Minibinder substitutions against a Ralstonia Fis family protein

The target was a Fis family bacterial regulatory protein from Ralstonia, or possibly one domain of it: MTCKITLSREQMLDELAPTIGETVRYRVQRTLDALQGDSMGSLLERVVAQAEQAAIDAVMAHVGGNQSLAAEHLGISRATLIRKLRAT

The starting binder had 91 residues: SSSEELLTLVIIGLAAKTAIDKLREMGLSPEELAENAKLYAERFLRRNGLYSRENVRIMLAVAARRAGPEEREAIRRILREEFGEEEAEEQ

Backbone model:
Amino acid sequence: MTCKITLSREQMLDELAPTIGETVRYRVQRTLDALQGDSMGSLLERVVAQAEQAAIDAVMAHVGGNQSLAAEHLGISRATLIRKLRAT
Amino acid sequence: SSSEELLTLVIIGLAAKTAIDKLREMGLSPEELAENAKLYAERFLRRNGLYSRENVRIMLAVAARRAGPEEREAIRRILREEFGEEEAEEQ
């Protein structure tokens, strides 16, 4: 059973909206928990993949779906971007 | 600079995905999740010195992609209502 604490809306936002550093720590810890004993080598690969996907999604949102412009922002070829978008 | 812009976009993307992962654990309705995603985005961006209307829009757009279908639609409704006619439906 998950522990559920009733908090004011403001308290919830303070606990949920962390610093950049806390966000990175959360992502890494969540990935570590999901490994469930798998090799630590896959931890790095999974964390890098998350950062890559985050960049792609945010850049695509920024440029309104323009793949050529997104690829330019990301510093990769359009062909590479298309391949990465299909892999999601 | 373009490198500074990219860094900000990466941060926004990671934070957006984190927001959805955390909010999904709270048992919220789609509308509640979307409203809290907006509040999370505003709070995160202000706390980290990255606040702008466009950054909120980007963060919500990324959050919508991570969310399930009903939550995605609720977030997209906020995008239409608060980020204006820029959605195709109004043009």

The site was mostly helical. One side held the target's A54, A55, D57, A58, V59 and H62. The other ran from its L13 and D14 through the A17 to T19 loop to I20, T23, Y26, R27 and R30. The binder's first helix spanned both sides, its second lay by the loop, and its third faced the target's D57 to H62.

All structures and binding outcomes here were computed, and none was measured. Each variant was built on, and compared with, the best design so far, called the incumbent. Substitution positions refer to the binder.

The first variant combined V to T at position 10 with M to N at position 59, and the modelled interaction got stronger. T10 sat against the target's A55 as the valine had, adding a hydroxyl at similar size, while position 59 had no lasting target contact. The contacts did not explain the gain. This variant became the incumbent.

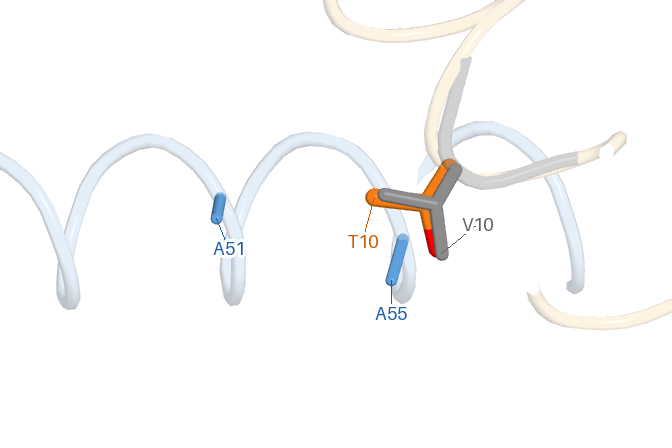
V to T at position 10 near the target's A51 and A55, with the old side chain gray, the new one orange and target residues blue. Dashes in these pictures mark polar contacts in a single prediction; the text counts only contacts that most of the models share.

L to Q at position 6 with R to A at position 65 was predicted to be strongly deleterious. L6 had only grazed the target, and Q6 gained a hydrogen bond to the backbone of target H73. Alanine, however, could not replace R65's salt bridge to target D57, a loss that may have outweighed the new bond.

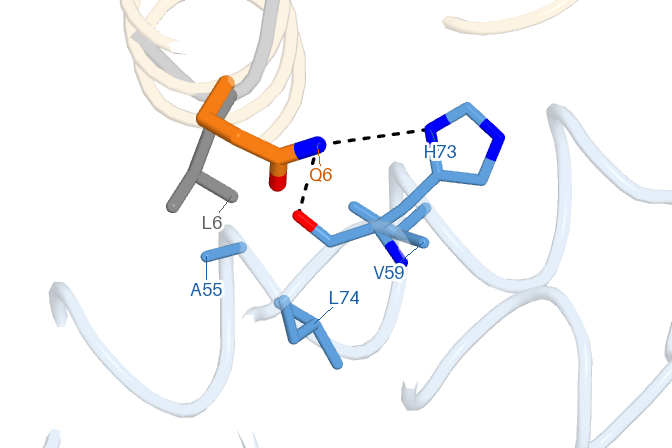
L to Q at position 6 beside the target's A55, V59, H73 and L74.

With E to S at position 5, L to T at position 9 and I to Q at position 58, the modelled interaction became much weaker. The binder could not be placed reliably. E5 had hydrogen-bonded to the target's H62 and H73, while L9 and I58 had covered its A58 and H62. Shorter or more polar side chains probably suited this patch poorly.

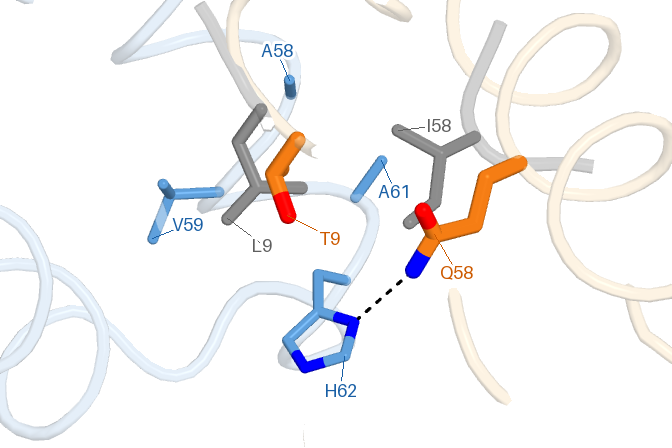
L to T at position 9 and I to Q at position 58, with the target's A58, V59, A61 and H62.

K to E at position 22 plus R to Q at position 43 was predicted to be deleterious. E22 kept the lysine's contact with target Y26 but lost L16. Q43 rested against target A17, giving up L13 and the salt bridge to D14. Both changes made the binder more negative near an acidic stretch of the target, which may have hurt.

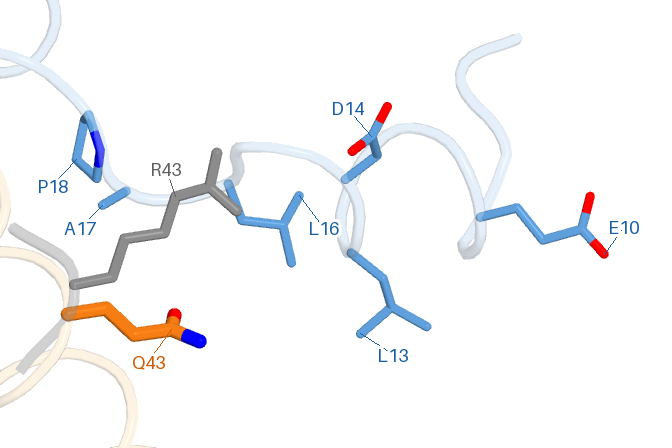
R to Q at position 43 near the target's L13, D14 and A17.

L to H at position 9, R to K at position 57 and V to I at position 62 greatly weakened the modelled interaction. H9 and I62 kept their predecessors' partners, but K57 lost the hydrogen bond to the backbone of target A61, and the binder's E5 lost its bond to target H62. A polar ring may also have fitted poorly against the target's A58 and V59.

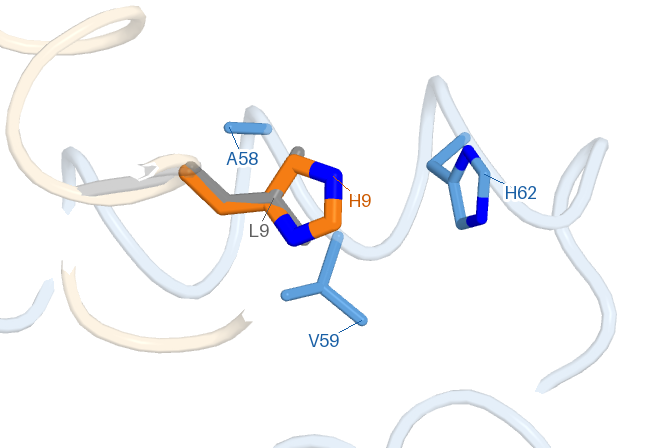
L to H at position 9 beside the target's A58, V59 and H62.

The next variant carried K to L at position 22, Y to F at position 40 and R to L at position 57. It was predicted to be highly deleterious. L22 no longer reached the target's L16 and Y26, F40 shifted from target L16 to L13, and L57 could not bond to the A61 backbone. The leucines apparently lacked the reach of the residues they replaced.

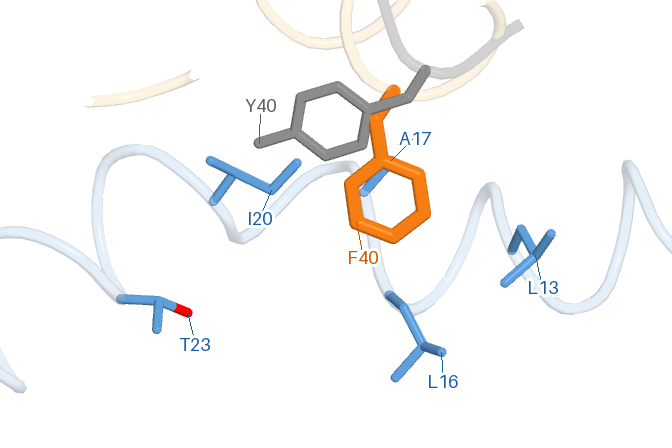
Y to F at position 40 near the target's L13, L16 and A17.

E to Q at position 5, G to Y at position 13 and R to D at position 43 made the modelled interaction far weaker. No dependable binding arrangement emerged. G13 had lain close to the target's A54 and A58, where a tyrosine may not have fitted. D43 put a negative charge where arginine had paired with target D14, and Q5 removed the charge beside its histidines.

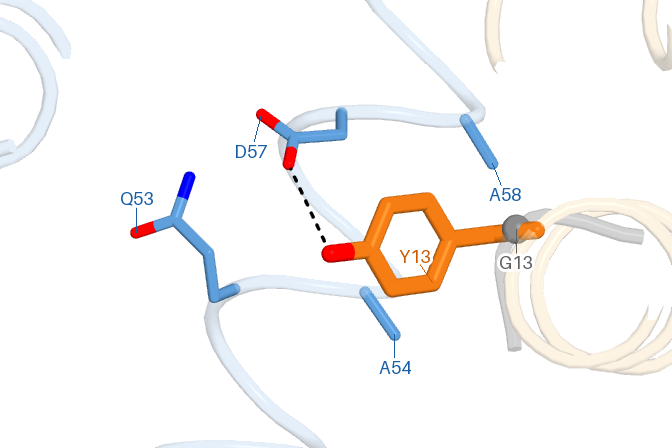
G to Y at position 13 with the target's Q53, A54, D57 and A58.

A large deleterious effect was predicted for L to I at position 6 with T to V at position 18. I6 settled against target H73. V18 still touched the target's T23 and Y26 but had no hydroxyl to bond with R27, and the binder's D21 lost its salt bridge to R30. This suggested that the arginines needed polar partners.

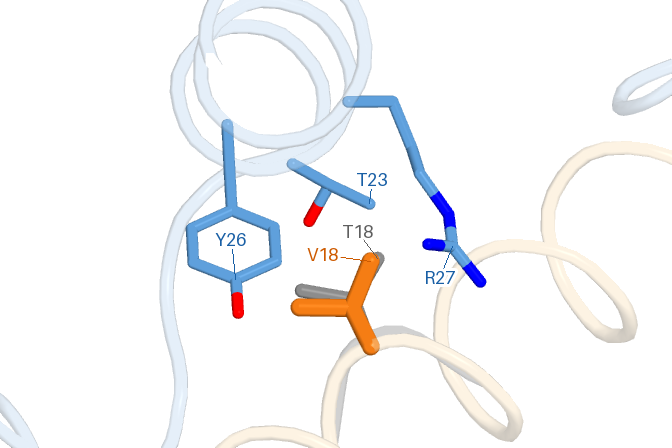
T to V at position 18 beside the target's T23, Y26 and R27.

After D to H at position 21 and R to V at position 57, the modelled interaction was much weaker. H21 hydrogen-bonded to target R30, but the aspartate's salt bridges to R27 and R30 were gone, as was the bond from binder T18 to R27. V57 lost the target's A61 backbone. Either substitution could have been responsible.

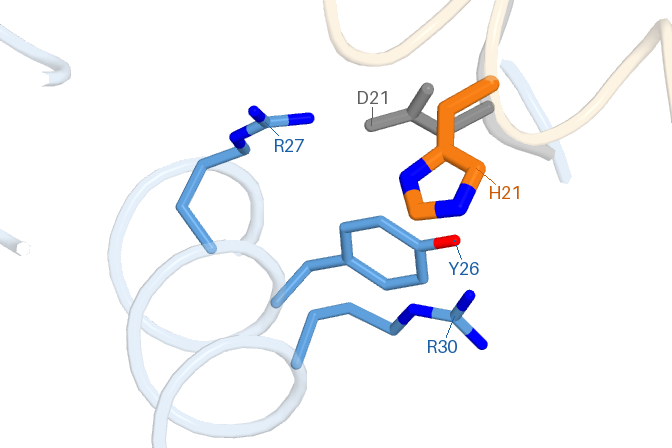
D to H at position 21 with the target's Y26, R27 and R30.

L to V at position 9, L to V at position 14 and A to R at position 15 were together predicted to be severely deleterious. The binder's placement became uncertain. The valines shortened side chains that had covered the target's A54, A58, V59 and H62, and valine favors helices less than leucine does. R15 may also have crowded target T23.

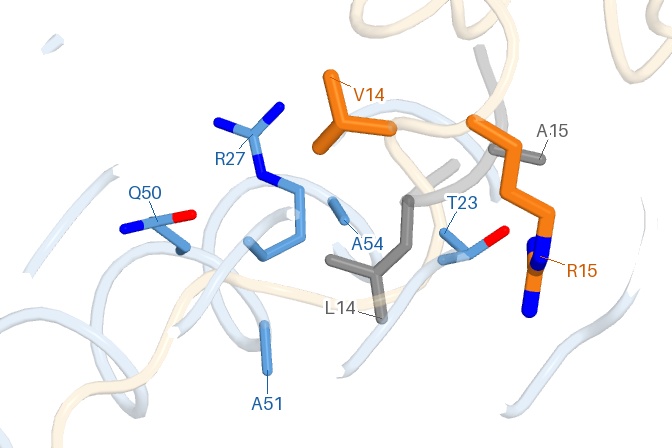
A to R at position 15 and L to V at position 14, overlaid on the incumbent's pose near the target's T23, R27 and A54.

The modelled interaction weakened with K to F at position 22 and F to Y at position 44. F22 kept target L16 but traded Y26 for M12. Y44 gained contact with target A17 and a hydrogen bond to T23 while leaving I20. The new contacts apparently did not make up for the old.

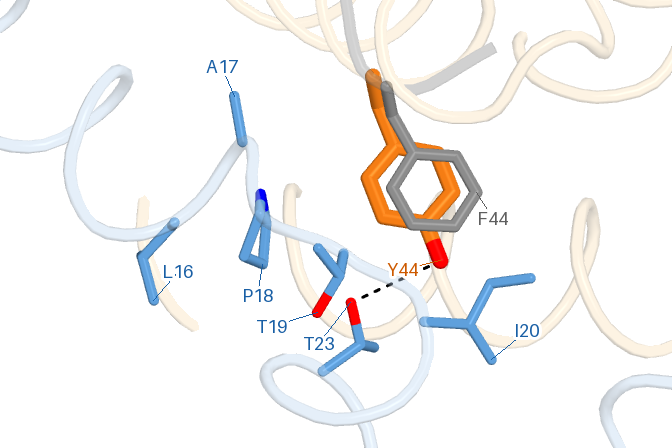
F to Y at position 44 near the target's A17, P18, I20 and T23.

L to Y at position 6 with I to L at position 11 was predicted to be very deleterious. Y6 hydrogen-bonded to target H73, and L11 stayed against target I20. Elsewhere, the binder's F44 and N48 both lost their hold on target P18. The bulkier ring or altered branching may have shifted the binder on the loop.

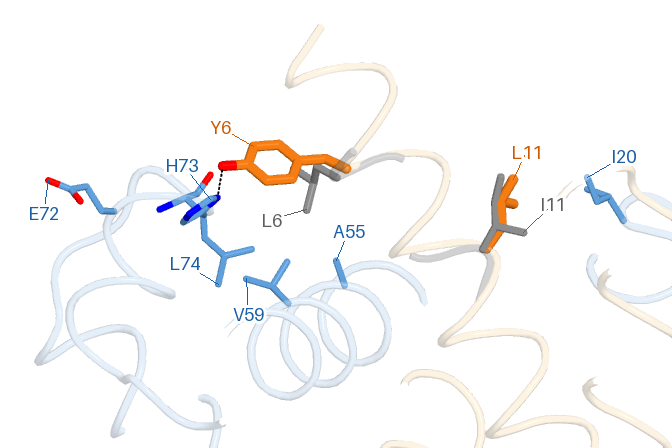
L to Y at position 6 and I to L at position 11, with the target's I20, V59, H73 and L74.

E to T at position 5, Y to W at position 40 and R to W at position 66 gave a weaker modelled interaction. W40 spread across the target's L16, A17 and P18, and W66 removed a positive charge near its R27 and R30. Those apparent gains may have been offset by T5 losing both target histidines and binder N48 loosening from the loop.

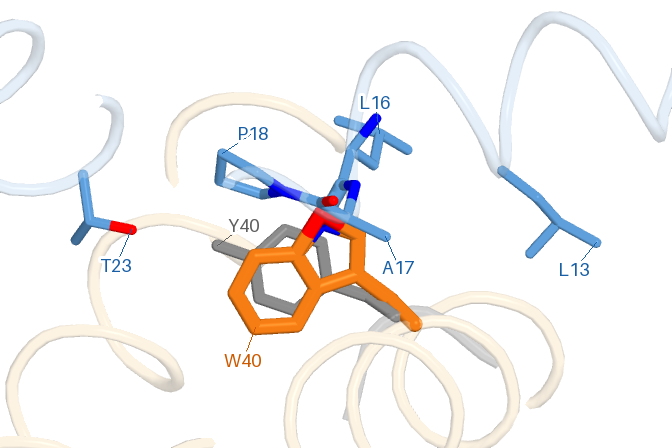
Y to W at position 40 beside the target's L16, A17 and P18.

For L to D at position 28, Y to F at position 40 and F to V at position 44, the prediction was strongly deleterious. Position 28, in a binder loop, stayed off the target. F40 added contact with the target's A17 and P18, but V44 reached only A17, abandoning P18 and I20. Losing the ring over this nonpolar patch was a plausible cause.

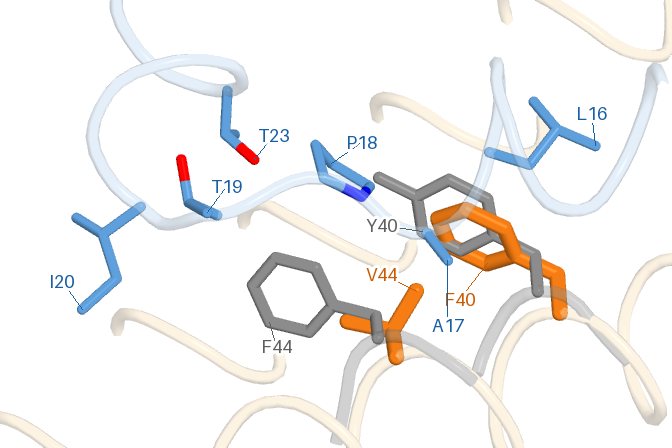
Y to F at position 40 and F to V at position 44, with the target's L16, A17, P18 and I20.

K to M at position 17, N to G at position 36 and E to A at position 90 were jointly predicted to be beneficial. M17 gave up the lysine's salt bridge to target D57 and its contact with Q53, lying instead against Q50 and A54. An uncharged side chain may have suited that surface better. G36 only brushed target L13 and A90 made no lasting contact, but their contributions could not be separated. This variant became the incumbent.

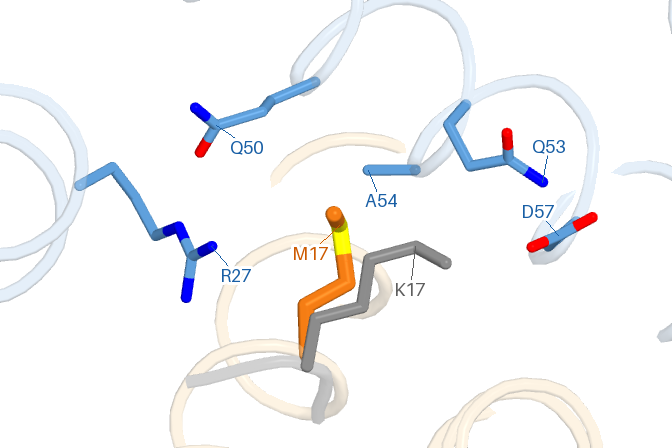
K to M at position 17 near the target's Q50, Q53, A54 and D57.

E to R at position 4, L to F at position 33 and K to L at position 38 left the modelled interaction essentially unchanged. None of these positions engaged the target before or after, and the incumbent stayed.

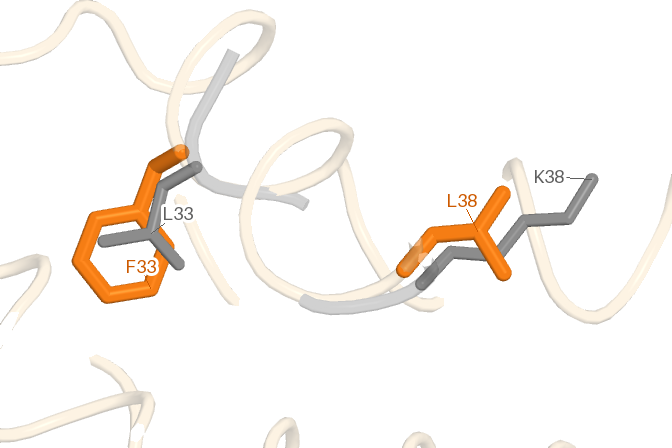
L to F at position 33 and K to L at position 38, with no target residue close enough to draw.

E to R at position 4, L to F at position 33 and E to P at position 85 were predicted to be neutral. These positions also lay off the interface. The binder's R43 lost its salt bridge to target D14 without an evident penalty, suggesting that this pair was dispensable. The incumbent was retained.

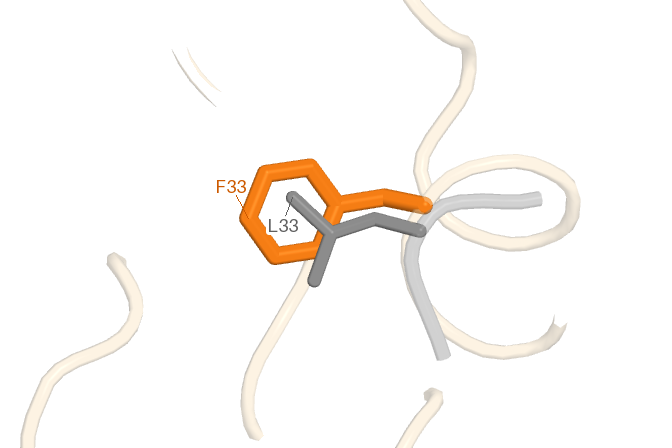
L to F at position 33, with no target residue close enough to draw.

The best design carried T10, M17, G36, N59 and A90, and its predicted interaction was far stronger than that of the starting binder: SSSEELLTLTIIGLAAMTAIDKLREMGLSPEELAEGAKLYAERFLRRNGLYSRENVRINLAVAARRAGPEEREAIRRILREEFGEEEAEAQ

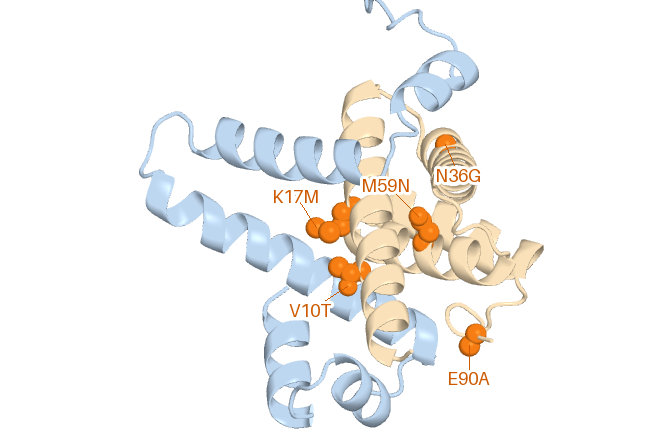
The final complex, with the target pale blue, the binder pale orange and side chains that differ from the start as orange spheres.

Because substitutions always came in groups, preferences at single positions remained inferences. The predictions favored nonpolar side chains at binder L9, L14 and I58 over the target's A54 to H62 surface, with small residues at 10 and 13 and methionine at 17. They favored F44 over the target's P18 and I20, supported by I11, Y40 and the backbone hydrogen bonds of N48, and the long K22 against target L16 and Y26.

The favored polar pairings were binder E5 with the target's histidines, T18 with R27, D21 with R27 and R30, R57 with the A61 backbone, and R65 with D57. The predictions argued against shrinking the nonpolar anchors, removing these polar partners or adding bulk at 13 and 15. Every variant replacing L6 also fared much worse in the models, even when it gained a hydrogen bond.